A phenylalanine on a beta strand, followed by a short hydrophobic loop and flanked by lysines, marks this binding site on chalcone–flavanone isomerase 2 from Arabidopsis thaliana. The binder is a helical miniprotein of 73 residues.

Target sequence: MPLPSVTPLHVDAFTFPPAVESPASHKRLFLGGAGKFVIVTVIGVYLEAMALPSISAKWKGKNAKELTESVPFFRQLVTGEFEKLARVTMKKRLTGIQYSEKVVENCEEIMKASGKYTRSEAKAIDQFLMVFKNQDFPPGSSIIFAICPKGSLTIAFSKEERVPKTGKAVIKNKLLGEAVLESMIGKNGVSPATRKSLAERLSKLMNKKDPYNEANVNVATKN

Starting binder: MSKEDKKELESRNWKRNFKYVKAYNAIMGSSKTPSEEIAGLKALLKKMEKEKPDEDLREFMEETRKKIRELEQ

Predicted starting complex, target first:
Amino acid sequence: MPLPSVTPLHVDAFTFPPAVESPASHKRLFLGGAGKFVIVTVIGVYLEAMALPSISAKWKGKNAKELTESVPFFRQLVTGEFEKLARVTMKKRLTGIQYSEKVVENCEEIMKASGKYTRSEAKAIDQFLMVFKNQDFPPGSSIIFAICPKGSLTIAFSKEERVPKTGKAVIKNKLLGEAVLESMIGKNGVSPATRKSLAERLSKLMNKKDPYNEANVNVATKN
Amino acid sequence: MSKEDKKELESRNWKRNFKYVKAYNAIMGSSKTPSEEIAGLKALLKKMEKEKPDEDLREFMEETRKKIRELEQ
């Protein structure tokens, strides 16, 4: 499956390249969208190539505003049968405890509201907190979440605004992986800017005649 | 101030400031019109102005003021 051709995004002082290699699957993923969580982090969301035909089946023809406001569209992005990856790059220094406790708070809220929260999810949350326990994230460092549709959440760390080649940990819980992404781009997620960026860019990709043509991307930068 | 007292103060400030940043993003994500965004942000700013701010909260309050001005154009 060829990878959709997209532009990089610049959010504050940071750059999100148009493609990255997943530390979980080692597949190339394309940049769906990026934005900031005001003063704290910048977030970029990457998608497996199969995301584009998958969402196009139902959502082709919708404009950016319709997609931004669509709960079902973002639910499909979160739960779809394709890999998603979030790169979270720090604008401010955070400890692993500070970061992970807030993510868990948001994820527990999401999982409990779904009615599917069980002891399995509680154990996954304990594993999540342990991964971050002794970490420190200076400005410019990154946390990577690779979310496999089969139900694994791979977590990786980088000292830079890059996606590293290998993961640090794998947590086998489908609901937690979905909640992590939902907490960022869902209706009540921490980054409406990333949600809007995804809607704008995916709307444009779905409506292109040839979304895989690298010449269109290069011609646009000249225009 | 001891190292423990500094860490406790920084943790308390972080938790407070994160609450306001989360509220800001909820307002921007749920509001349908610029008028709703302005009203929500003004109310949030009023709450933040009652705090004893650290440098991060001062920066966030100014960013919120800047956004309100931008929306009012």

Every structure and outcome here is a computed view of the interface, with no bench measurement behind it.

At the start, the binder's first helix lies across target Phe37, reaching toward target Leu94 in one direction and Pro192 in the other. Its third helix sets Phe60 against target Val38 and Ile39 and offers acidic side chains to target Lys36 and Lys92.

Candidate 1 combines S11D and F18Y in the first helix. Binder Ser11 has no lasting contact, while Phe18 rests against target Phe37 and Lys102. The way I see it, the pair is a large predicted gain for binding. Tyr18 keeps those ring contacts and adds a hydrogen bond to target Asn106, whereas Asp11 only grazes target Gln98. The new hydroxyl seems the likelier cause, but the two effects are not separated. Both substitutions enter the working design.

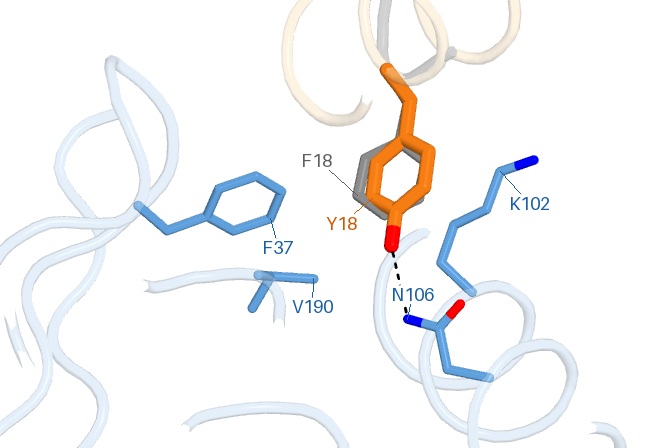
F18Y is shown with the old side chain in gray, the new one in orange, and target Phe37, Lys102, Asn106 and Val190 in blue. Throughout, dashed lines are the polar contacts of just the one model drawn; a bond that most other predictions lack is treated as absent in the text.

Candidate 2 is W14H. Binder Trp14, a helical turn before Tyr18, lies against target Val40, Leu94, Gln98 and Lys102. Assuming the binder acquires W14H, the complex is expected to be much less stable. No reliable bound arrangement emerges, so there are no new contacts to read. Histidine is smaller and more polar, and probably cannot cover the surface that the indole spans.

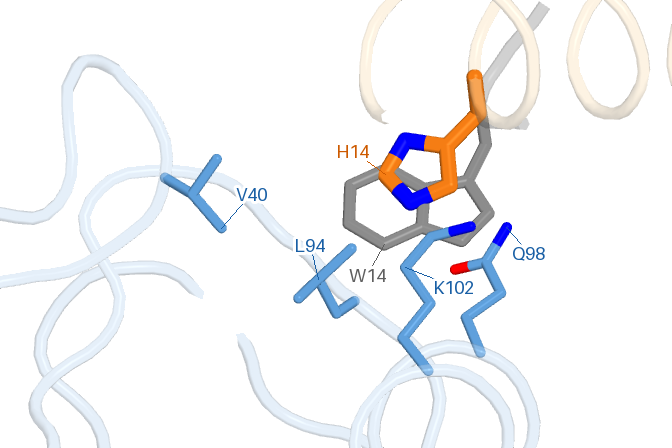
W14H is shown beside target Val40, Leu94, Gln98 and Lys102.

Candidate 3 pairs W14N with N25H. Trp14 covers the patch around target Leu94, while binder Asn25, farther along the helix, touches target Val190 and Pro192 and hydrogen-bonds to the Val190 backbone. Seemingly, this variant's predicted affinity is far lower than the working design's. The binder cannot be placed with confidence. Losing the indole could be enough to explain that, though a bulkier residue at position 25 may contribute.

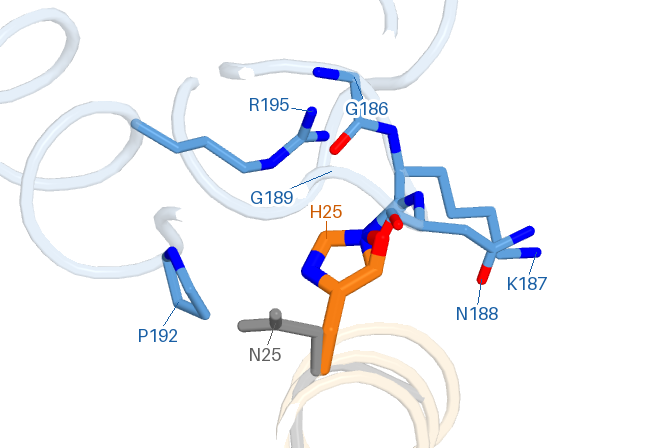
N25H is shown with the old binder laid onto the new pose, near target Gly186, Lys187, Asn188, Gly189, Pro192 and Arg195.

Candidate 4 carries D11Y and Y18E. Binder Asp11 brushes target Gln98, and Tyr18 meets target Phe37, Lys102 and Asn106. As I read it, the pair is a large loss for modelled binding. The resulting pose is too uncertain to interpret. I suspect the exchange of an aromatic ring for a carboxylate beside target Phe37, although this candidate cannot clear Tyr11.

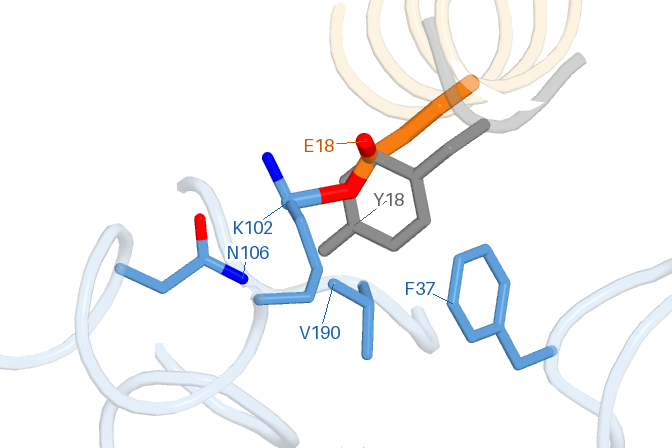
Y18E is shown with target Phe37, Lys102, Asn106 and Val190.

Candidate 5 is N25A, which replaces the amide that sits against target Val190 and Pro192 and bonds to the Val190 backbone. With this substitution, the complex is predicted to be much more stable. Ala25 still touches both residues despite giving up the hydrogen bond. Alanine favors a helix and suits nonpolar neighbors, and the amide's bond may never have repaid the cost of shedding its water. N25A joins the working design.

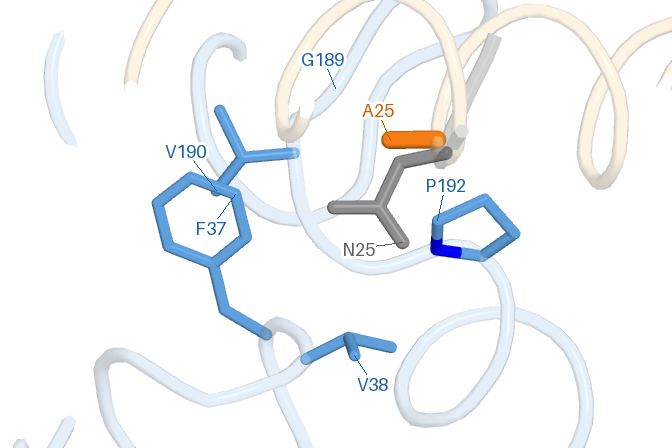
N25A is shown among target Phe37, Val38, Gly189, Val190 and Pro192.

Candidate 6 puts K32H in the loop after the first helix, where binder Lys32 makes glancing contact with target Lys65 and Glu69. Its computed affinity appears about the same as the working design's. His32 hydrogen-bonds through its backbone to target Lys65, and binder Glu59 and Glu63 settle against target Ile39 and Val38, respectively. These additions bring no evident benefit, and a backbone bond needs no particular side chain. Lys32 stays.

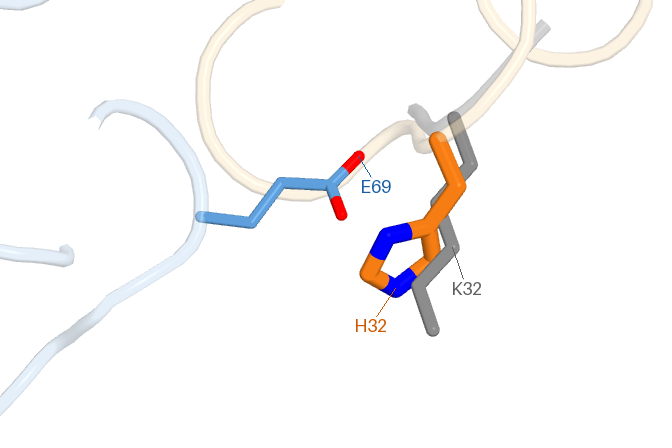
K32H is shown near target Glu69.

Candidate 7, W14L, puts an aliphatic side chain where the indole contacts target Val40, Leu94, Gln98 and Lys102. The way I see it, this is a large predicted loss for binding. Leu14 reaches target Leu94 and Gln98 but misses Val40 and Lys102, and added contacts from binder Glu59 and Glu63 do not compensate. Hydrophobicity alone seems insufficient at a position that spans so wide a surface.

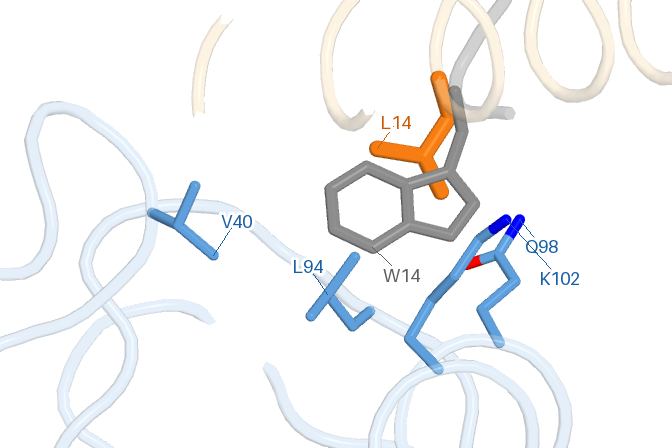
W14L is shown against target Val40, Leu94, Gln98 and Lys102.

Candidate 8, W14Y, offers a phenol ring to the same four target residues that surround the indole. Assuming the binder acquires it, the modelled complex will be less stable. Tyr14 retains target Leu94, Gln98 and Lys102 but loses Val40. The penalty is milder than leucine's, which suggests that a sizable flat ring does part of the job and the fused rings of tryptophan do more.

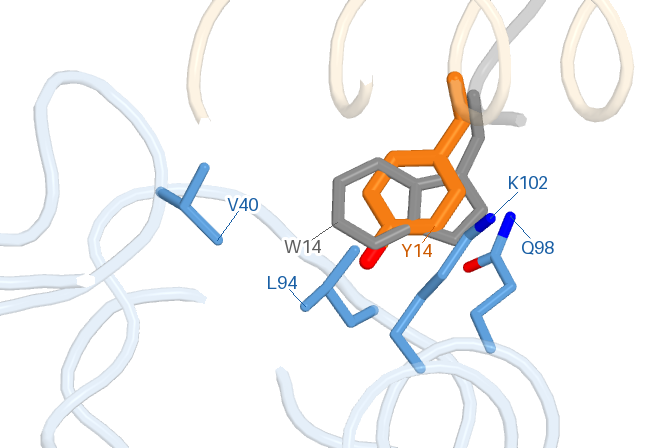
W14Y is shown with target Val40, Leu94, Gln98 and Lys102.

Candidate 9 is Y24M, at a first-helix position where the tyrosine leans on target Val38. Seemingly, its predicted affinity is lower than the working design's. Met24 only skims that valine. New hydrogen bonds appear elsewhere, from binder Trp14 to the backbone of target Gln98 and from the backbone of binder Gly29 to target Lys187, without offsetting the loss. A rigid ring may cover the valine better than a flexible chain does.

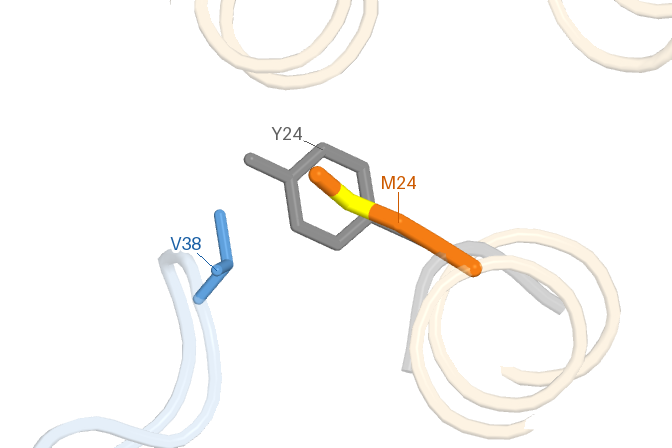
Y24M is shown next to target Val38.

Candidate 10 makes Y18E alone, replacing the tyrosine that rests on target Phe37 and Lys102 and bonds to Asn106. I read it as a large loss for predicted binding. No trustworthy pose results, and this time a single substitution is responsible. Glutamate could in principle pair with target Lys102, but charge apparently cannot stand in for the ring.

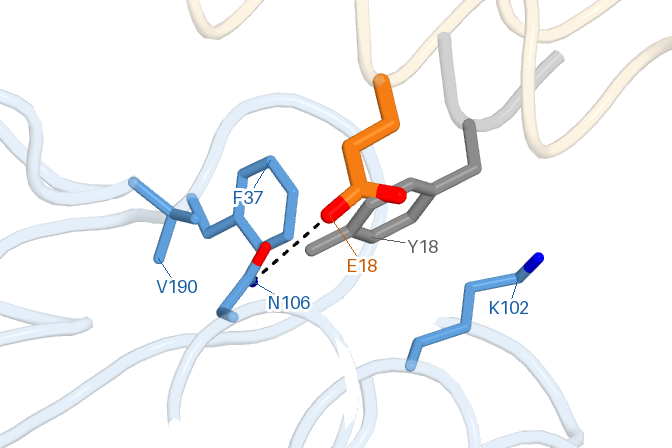
Y18E is shown beside target Phe37, Lys102, Asn106 and Val190.

Candidate 11 places S35E in the second helix, where binder Ser35 has no persistent target contact. With glutamate there, the complex is expected to be about as stable as before. Glu35 also finds no partner, probably because it lies too far from the target. The small contact gains at binder Lys32, Glu59 and Glu63 make no evident difference, and Ser35 stays.

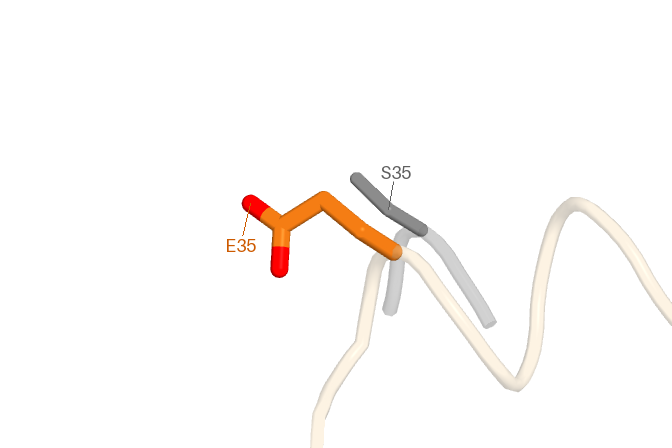
S35E is shown with no target residue close enough to draw.

Candidate 12 combines Y24M and A25N. Binder Tyr24 contacts target Val38, and Ala25 contacts target Val190 and Pro192. This variant's computed affinity appears far lower than the working design's. Met24 holds on to the valine, while Asn25 keeps alanine's partners, regains its bond to the target backbone and touches target Phe37. Binder Trp14, however, loses target Val40. Both residues fare worse in single comparisons, so both probably contribute, perhaps by shifting how the helix sits.

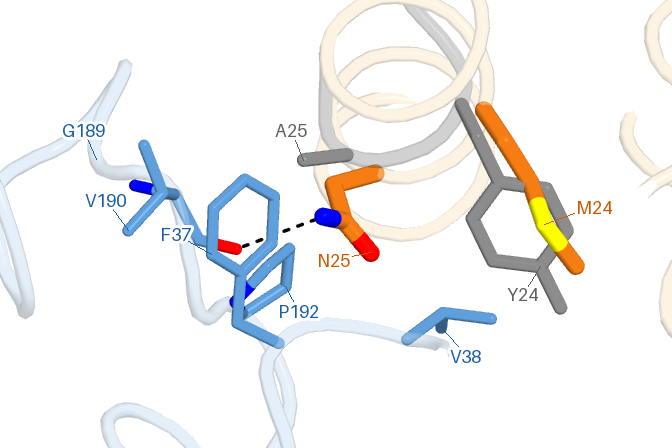
A25N and Y24M are shown with target Phe37, Val38, Gly189, Val190 and Pro192.

Candidate 13 brings W14H and Y18F together. Trp14 spans target Val40, Leu94, Gln98 and Lys102, and Tyr18 engages target Phe37, Lys102 and Asn106. To my eye, the pair is a large loss for modelled binding. His14 scarcely reaches target Gln98, and Phe18 keeps only target Lys102. Farther along, binder Val21, Lys22 and Ala25 lose target Ile39, Asn106 and Pro192, respectively, as if the whole helix loosens. W14H is damaging by itself in candidate 2, so the share due to Y18F is unclear.

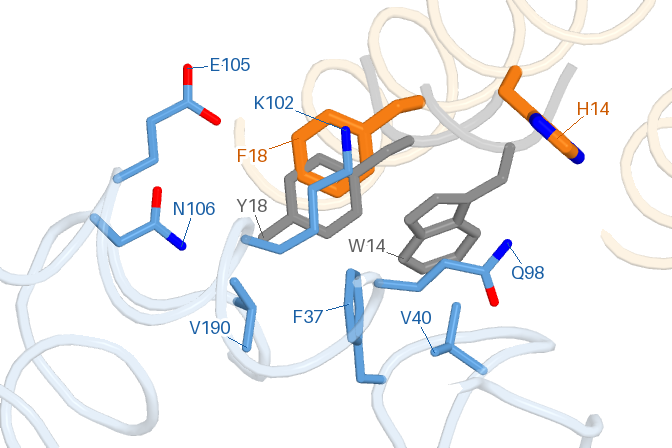
Y18F and W14H are shown among target Phe37, Val40, Gln98, Lys102, Glu105, Asn106 and Val190.

Candidate 14 carries W14Q and M28S, changing the indole on the patch around target Leu94 and a first-helix methionine that touches target Pro192. Assuming the binder acquires both, the complex is predicted to be much less stable. Gln14 hydrogen-bonds to target Gln98 but gives up the indole's packing, while Ser28 still contacts the proline. The missing tryptophan is the likelier cause, although M28S is not tested alone.

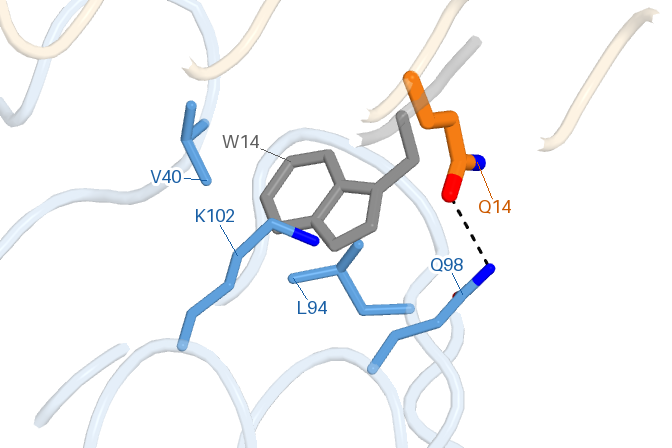
W14Q is shown near target Val40, Leu94, Gln98 and Lys102.

Candidate 15 is V21A. Binder Val21 sits between Tyr18 and Ala25 on the same helical face, against target Phe37, Ile39 and Val40. Seemingly, the variant's predicted affinity is higher than the working design's. Ala21 keeps target Phe37 and Ile39 and loses Val40, so the contacts alone do not explain the gain. Removing a beta-branched side chain may steady the helix or ease a tight fit. V21A is carried forward.

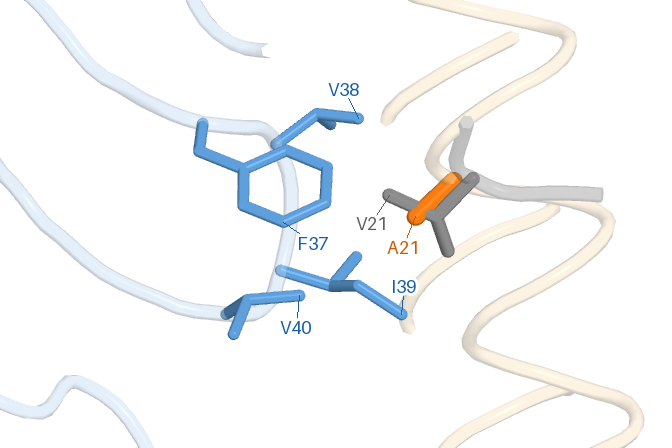
V21A is shown against target Phe37, Val38, Ile39 and Val40.

The best design overall carries S11D, F18Y, V21A and N25A. Its interface is modelled with confidence, and its predicted binding is far better than that of the start.

Final binder: MSKEDKKELEDRNWKRNYKYAKAYAAIMGSSKTPSEEIAGLKALLKKMEKEKPDEDLREFMEETRKKIRELEQ

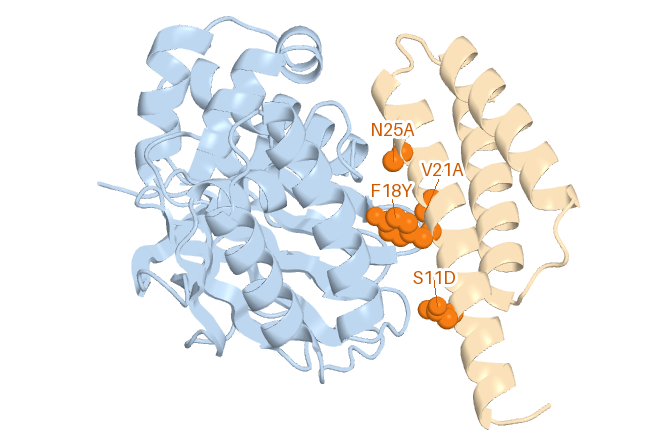
The whole final complex is shown with the target in pale blue, the binder in pale orange, and the side chains that differ from the start as orange spheres.

For this target, the predictions favor a helix with large aromatic side chains at positions 14 and 18 and small ones at 21 and 25. Binder Trp14 spans target Val40, Leu94, Gln98 and Lys102, and every variant lacking it fares worse. Binder Tyr18 lays a ring against target Phe37 and Lys102 and bonds to Asn106, though the value of its hydroxyl is not isolated. Alanine is preferred over valine at binder position 21, facing target Phe37 and Ile39, and over asparagine at 25, facing target Val190 and Pro192. At binder position 24, tyrosine suits target Val38 better than methionine does.

The supporting contacts are modelled but not individually tested. Binder Lys22 bonds to target Asn106, Met28 meets target Pro192, and Phe60 covers target Val38 and Ile39. Binder Asp56 and Glu59 form salt bridges with target Lys92, and Glu63 does so with target Lys36 and Lys91.

The predictions argue against shrinking binder position 14, putting a carboxylate at 18, or trading a small nonpolar side chain at 25 for a hydrogen bond. The substitutions tried at the outlying binder positions 32 and 35 leave predicted binding essentially unchanged.